The binder, an antibody Fv, covers a helix, neighbouring strands and loops on a DDE-type integrase/transposase/recombinase from Actinomycetes. This surface mixes hydrophobic side chains with arginines.

Target: MHDDPMQREFVTPAPNELWFSDITEHWTGEGKLYLCAVKDVFSNRIVDYSIDAQMTSSLAVSALNNAVLRRRDVAGCALHTDRGSPFRSRELQRALTGHRMTGSIGRDGA

Starting design: VH: QVQLVQSGAEVVKPGASVKVSCKASGYTFDLHAIHWVRQAPGQGLEWIGSIIIIIGETNYAQKFQGRATLTVDTSISTAYMELSRLRSDDTAVYYCTRESITGYHGMDVWGKGTTVTVSS VL: DIVMTQTPLSLSVTPGQPASISCKSSQSLESLSGYSGLSWYLQKPGQSPQSLIYKHSNRDSGVPDRFSGSGSGTDFTLKISRVEAEDVGVYYCGQSYGLLLTFGSGTKVEIK

Computed backbone of the complex, before any changes:
């Protein structure tokens, strides 16, 4: 499965203009974990992440809040995500608004 | 009890490489990034780099890019830092430290350090 | 890179008296939610650093309440309300803006 097509096609001129977020599954000796990562399109590097045993809205909100705390000056930054339920939550939209960010959802995501 | 246990002191010649190990216990190794920080004699703390273990991503300070290599062996909960082309000013105590996963990512657990002496 | 400047570089304190350490960053560390990604560490003589404060004002587990952090933006302060013999060592501030972890130069605290 390819990466999000929108992610592959975007280039930005500066950091903190467009972030991608996605959730992956990871198996450990204690069972399955979910990792939500936030990546900056400018550098193609992970800004920050969160981990939880359950794939809930708090997983996505925590990853966003961690990334914002690490980068700080994010007003106007867009967060592009797939259509997964943690990314469609009201809690995430409230967090984005509180950070003066906007959300974008991919059309071809799972 | 959460611990990071580091390998013993090393004396190496200029131009050589050193590989320091850091064995974690008392917590789920994969959940926490590991950072490496060094301290030259009488000096402060200098960040070398980090590895986000669960996804295998590494980050390096620009000064160490191309000389430092961070790896892990999750089967034995051990992180490694290798530094190549050593110079006398690489003489320092090298620490591994664990990044907290709660809130802002501070360094909540530190190894006791590994002294590396680069001597001609 | 973000430069972290600590003052004073050393501090000699009578036991039971307060101590105050300043950390200034070359760029703002404050998020829009009001938290700053600044941490404080103590390195006691002959030991590795240990965590004291995260998010500029939150005490880490087991840290006595005589330690308090404050500040915002570029200016941060660690206060020890009553210095005890076990508080001797070098105090560092640290931050991780822009995927880089940087530290202040350290403040040595001694008992006189």
């Amino acid at each position: 499965m390819h990466d999000d097509p929108m992610q592959r096609e975007f280039v930005t001129p500066a950091p903190n203009e467009l972030w991608f977020s996605d959730i992956t599954e990871h198996w450990t000796g204690e069972g399955k974990l979910y990792l939500c990562a936030v990546k900056d399109v400018f550098s193609n590097r992970i800004v920050d992440y969160s981990i939880d045993a359950q794939m809930t809205s708090s997983l996505a909100v925590s990853a966003l809040n961690n990334a914002v705390l690490r980068r700080r000056d994010v007003a106007g930054c867009a967060l592009h995500t797939d259509r997964g339920s943690p990314f469609r939550s009201r809690e995430l939209q409230r967090a984005l608004t509180g950070h003066r960010m906007t959300g974008s959802i991919g059309r071809d995501g799972a | 009890q959460v611990q990071l246990v580091q390998s013993g002191a090393e004396v190496v010649k200029p131009g050589a490489s050193v590989k320091v190990s850091c064995k974690a216990s008392g917590y789920t190794f994969d959940l926490h990034a590991i950072h490496w920080v060094r301290q030259a004699p009488g000096q402060g703390l200098e960040w070398i780099g980090s590895i986000i273990i669960i996804i295998g991503e590494t980050n390096y300070a620009q000064k160490f890019q191309g000389r430092a290599t961070l790896t892990v062996d999750t089967s034995i909960s051990t992180a490694y830092m290798e530094l190549s082309r050593l110079r006398s000013d690489d003489t320092a105590v090298y620490y591994c430290t664990r990044e907290s996963i709660t809130g802002y990512h501070g360094m909540d657990v530190w190894g006791k350090g590994t002294t590396v002496t680069v001597s001609s | 890179d973000i430069v972290m400047t600590q003052t004073p570089l050393s501090l000699s304190v009578t036991p039971g008296q307060p101590a105050s350490i300043s950390c200034k960053s070359s760029q703002s560390l404050e998020s829009l939610s009001g938290y700053s990604g600044l941490s404080w560490y103590l390195q006691k003589p002959g030991q590795s650093p240990q965590s004291l404060i995260y998010k500029h004002s939150n005490r880490d587990s087991g840290v006595p309440d005589r330690f308090s952090g404050s500040g915002s933006g570029t200016d941060f302060t660690l206060k020890i309300s009553r210095v005890e013999a076990e508080d001797v060592g070098v105090y560092y501030c640290g931050q991780s803006y822009g995927l880089l972890l940087t530290f202040g130069s350290g403040t040595k605290v001694e008992i006189k």

Nothing was assayed; every structure and effect on binding is a model's prediction. H: and L: mark the binder's heavy and light chains, each numbered sequentially, and unprefixed residues belong to the target. Each round mutates the incumbent, the best design so far.

## Round 1: H:57, L:32

Q: Do H:E57→D and L:L32→S make the association less stable?

A: No, predicted stability is about the same, so the incumbent stays. The shorter H:D57 leaves I46 and only grazes R45. L:S32 trades packing against H99 and R100 for a hydrogen bond to H99's backbone, perhaps offsetting the loss.

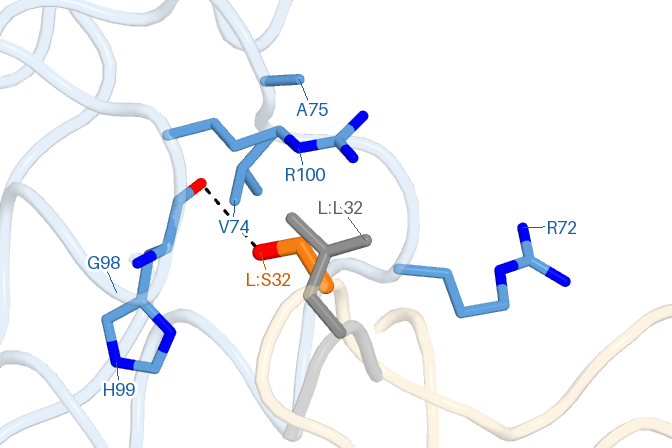
L:L32→S near H99 and R100, with the old side chain gray, the new one orange and target residues blue. In every panel, a dashed line is a polar contact in that particular model; the text follows the consensus of the predictions, so the two can differ.

## Round 2: H:54, H:104

Q: Would dropping H:I54→T with H:Y104→E mean missing a better binder?

A: No, drop them; predicted binding declines. H:I54 rests against H26 and L35, while H:Y104 merely brushes L69. The variant has no reliable pose. Losing isoleucine's hydrophobic packing is a plausible cause, but neither mutation is isolated.

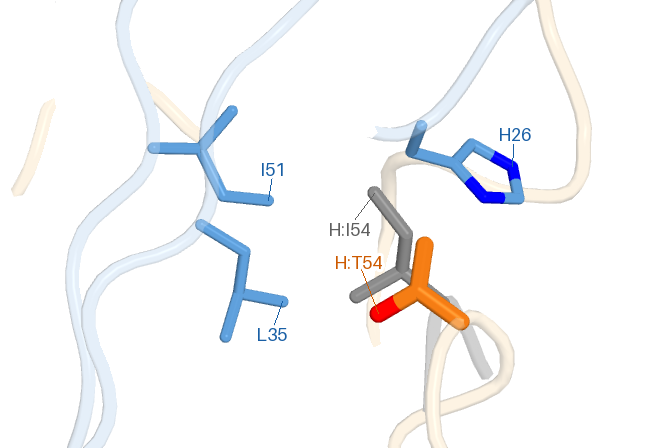
H:I54→T beside H26, L35 and I51.

## Round 3: L:60, L:97

Q: Is complex formation favoured or disfavoured by L:D60→F with L:Y97→F?

A: Disfavoured in the model, which finds no convincing pose, so both are discarded. L:D60 has no lasting target contact, whereas L:Y97 lies against R71 and R72 and hydrogen-bonds to R71's backbone, making it the likelier culprit.

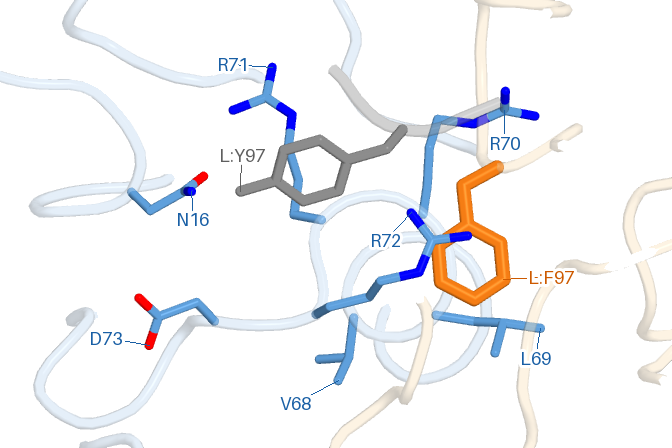
L:Y97→F near R71 and R72, with the variant overlaid on the earlier pose.

## Round 4: L:37

Q: Does L:G37→Y make the association less stable?

A: Yes, far less stable by prediction, and glycine stays. L:G37 just reaches L69, and the variant cannot be placed confidently. A bulky ring probably crowds the helix or distorts the binder's own loop.

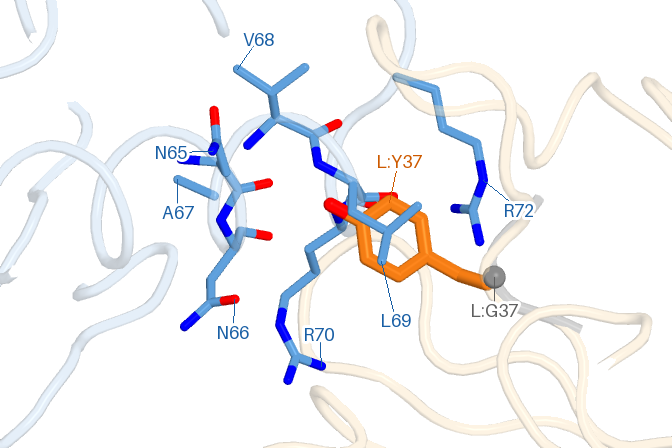
L:G37→Y near N66, L69 and R70, with the variant overlaid on the earlier pose.

## Round 5: L:97

Q: Would passing over L:Y97→F alone mean missing a better binder?

A: No, leave it out; computed binding weakens, again without a dependable pose. Phenylalanine keeps the ring but lacks the hydroxyl, suggesting that tyrosine's hydrogen bonding matters here. This mutation could account for round 3 by itself.

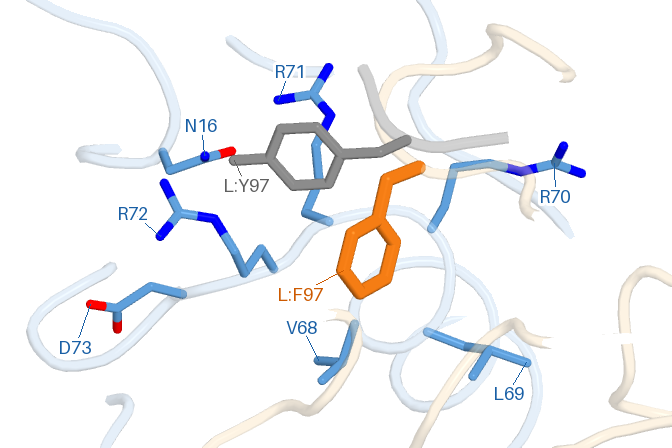
L:Y97→F beside R71 and R72.

## Round 6: H:31, H:59, H:105

Q: Is complex formation favoured or disfavoured by H:L31→Y, H:N59→S and H:H105→I?

A: Favoured, the model predicts, and this becomes the incumbent. H:Y31 keeps leucine's partners, L33 and I51, with a broader side chain. H:S59 lets go of R45, and H:I105 gives up histidine's hydrogen bond to D48 and its packing on N66, only skimming R70.

Elsewhere, L:Q95 and the L:S96 backbone gain hydrogen bonds to R72, while those from H:T28 to E30 and L:Y97 to R71 disappear. The rearrangement may help overall, but no single mutation can take the credit.

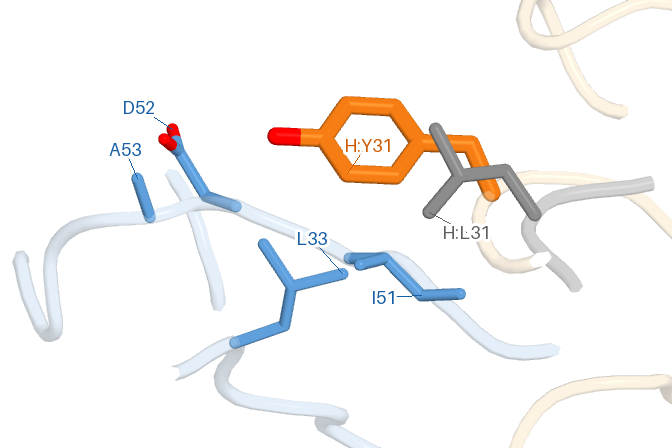
H:L31→Y against L33 and I51.

## Round 7: H:57, L:33

Q: Do H:E57→D and L:S33→N make the association less stable?

A: No, the modelled association becomes more stable, and both carry forward. H:D57 meets I46 as glutamate did, and L:33 has no steady contact either way. The contacts don't explain the gain, and H:E57→D brought none in round 1's different setting.

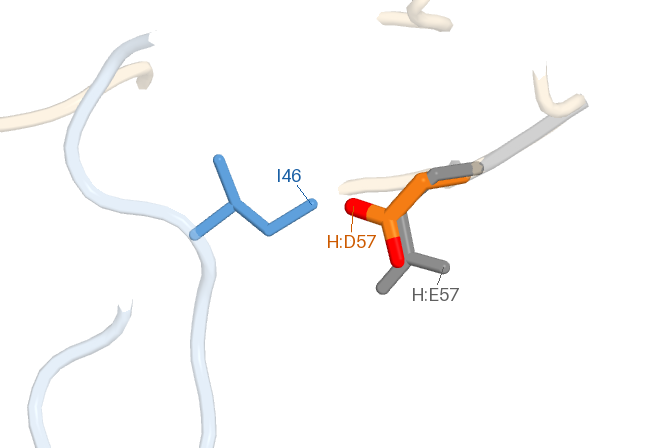
H:E57→D beside I46.

## Round 8: L:35

Q: Would dropping L:Y35→H mean missing a better binder?

A: Yes, keep it; it is predicted to bind better and joins the incumbent. Both rings touch L69 only lightly, so the contacts leave the improvement unexplained.

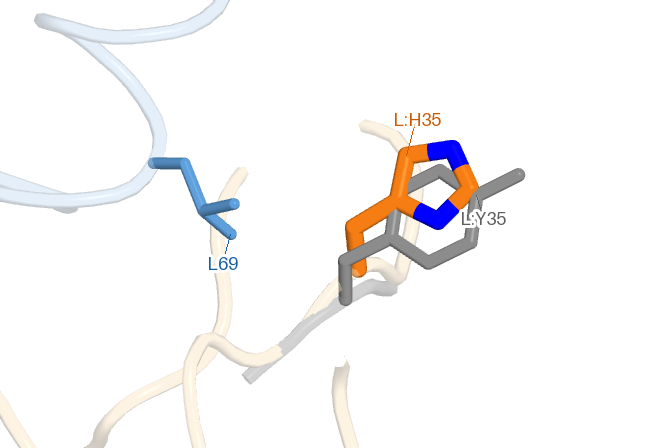
L:Y35→H near L69.

## Round 9: H:59, H:105, L:56

Q: Is complex formation favoured or disfavoured by H:S59→N, H:I105→R and L:H56→E?

A: Strongly disfavoured in the prediction, with no trustworthy pose, so the incumbent holds. Of the replaced residues, only H:I105 contacts the target steadily, now nestling against L69 and R70. Arginine there might repel R70.

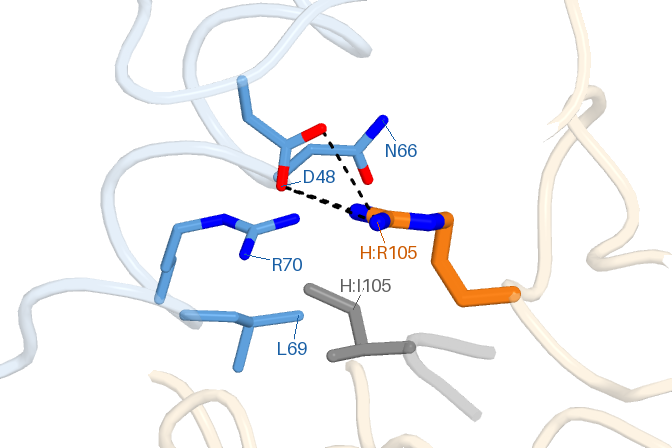
H:I105→R near D48, L69 and R70.

## Round 10: H:28, H:105, L:32

Q: Do H:T28→D, H:I105→R and L:L32→Y make the association less stable?

A: Yes, the predicted complex is much less stable, and all are rejected. H:R105 forms a salt bridge with D48 and hydrogen-bonds to Y49's backbone, but sits near positive R70. H:D28 loosens contact with E30, and L:Y32 swaps R100 for G98. The pose shifts, and the L:Q95 and L:S96 bonds to R72 vanish. A new salt bridge need not repay losses elsewhere.

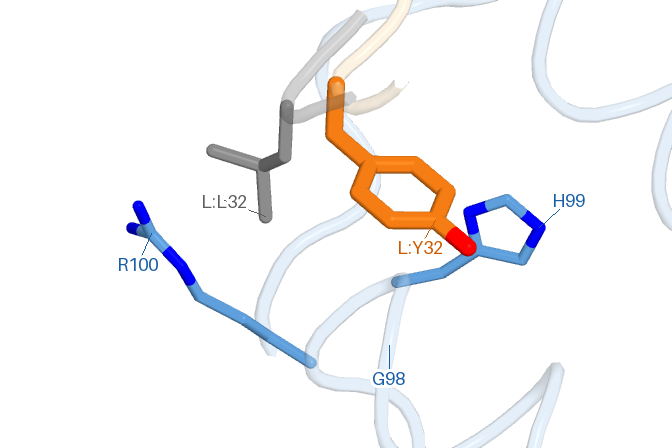
L:L32→Y near G98, H99 and R100.

## Round 11: H:28, H:101, L:32

Q: Would dropping H:T28→D, H:I101→L and L:L32→Y mean missing a better binder?

A: No, expected binding is about the same, so the incumbent remains. L:Y32 spreads over N65, V68, L69 and H99, perhaps balancing the like charges of H:D28 and E30. H:101 stays clear of the target. Since two mutations recur from round 10, suspicion for that decline falls on H:I105→R.

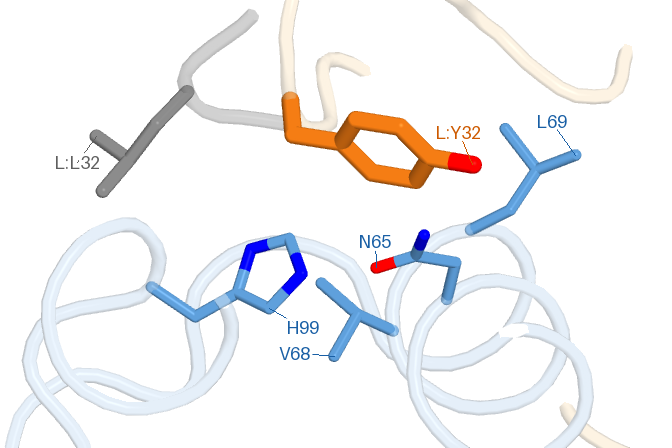
L:L32→Y near N65, V68, L69 and H99, with the old binder overlaid on the new pose.

## Round 12: H:59, H:104, H:105

Q: Is complex formation favoured or disfavoured by H:S59→N, H:Y104→G and H:I105→R?

A: Heavily disfavoured in the model, and none is kept. No credible pose emerges. Neither H:S59 nor H:Y104 holds the target, which again points to replacing H:I105 beside L69 and R70, although that mutation is never tested alone.

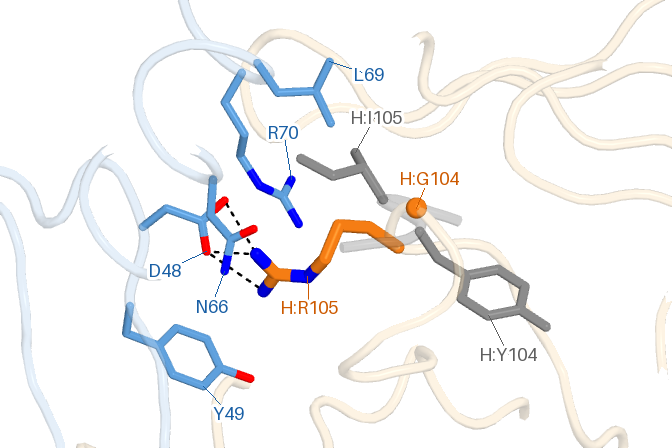
H:I105→R and H:Y104→G near D48, L69 and R70.

## Round 13: L:98

Q: Does L:G98→P make the association less stable?

A: Yes, computed stability falls sharply, so glycine is retained. The L:G98 backbone hydrogen-bonds to R70, which proline scarcely reaches. The pose moves, breaking contacts with I51, L69 and R100. Proline has no backbone NH and restricts the loop's shape; either could be responsible.

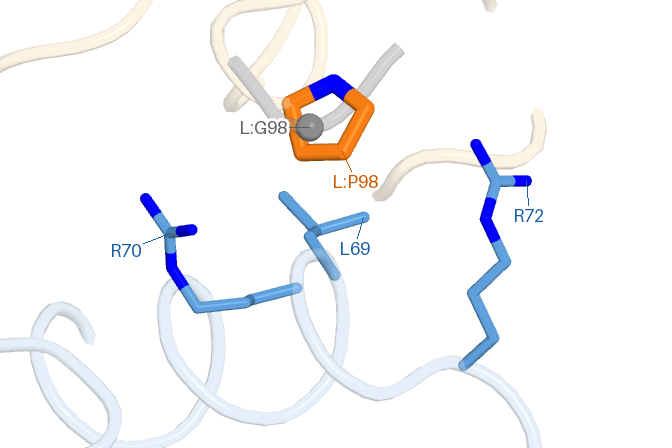
L:G98→P near L69, R70 and R72, with the old binder overlaid on the new pose.

## Round 14: H:101, L:31, L:32

Q: Would dropping H:I101→L, L:S31→D and L:L32→Y mean missing a better binder?

A: No, predicted binding is about the same, and the incumbent stands. L:D31 sits more firmly against V68 and R72 than serine does, but forms no salt bridge. L:Y32 exchanges H99 and R100 for A75, and H:L101 makes no steady contact. This edge seems to accommodate several arrangements.

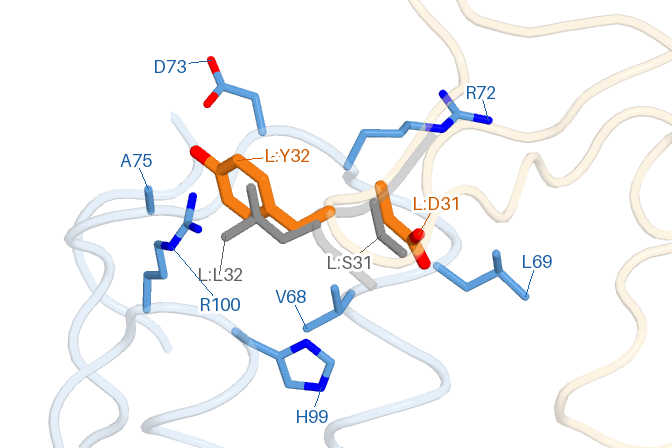
L:L32→Y and L:S31→D near V68, R72, A75 and H99.

## What the predictions favour

The best design comes from round 8 and carries H:L31→Y, H:E57→D, H:N59→S, H:H105→I, L:S33→N and L:Y35→H. It is predicted to bind far better than the start, with moderate confidence in its interface.

Final design: VH: QVQLVQSGAEVVKPGASVKVSCKASGYTFDYHAIHWVRQAPGQGLEWIGSIIIIIGDTSYAQKFQGRATLTVDTSISTAYMELSRLRSDDTAVYYCTRESITGYIGMDVWGKGTTVTVSS VL: DIVMTQTPLSLSVTPGQPASISCKSSQSLESLNGHSGLSWYLQKPGQSPQSLIYKHSNRDSGVPDRFSGSGSGTDFTLKISRVEAEDVGVYYCGQSYGLLLTFGSGTKVEIK

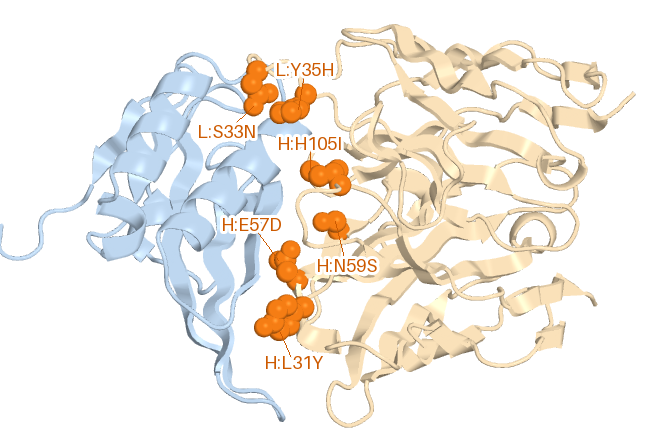
The final complex, with the target pale blue, the binder pale orange and side chains that differ from the start as orange spheres.

On the strands, the predictions favour aromatic or aliphatic side chains: H:Y31 and H:I54 over L33 and I51, H:I52 over I46 and Y49, and H:I55 against H26. At the helix, hydrophobic H:I105 suits L69 and R70.

The arginines call for polar partners. R70 takes a salt bridge from H:E99 and hydrogen bonds from L:S96 and the L:G98 backbone, while R72 bonds to L:Q95 and the L:S96 backbone. L:97 prefers tyrosine, which lies against R71 and now hydrogen-bonds to N16. L:32 appears tolerant.

The modelled outcomes argue against bulk at L:37, proline at L:98 and removing the L:97 hydroxyl. On evidence from combined mutations only, they also discourage arginine at H:105 and pairing threonine at H:54 with glutamate at H:104.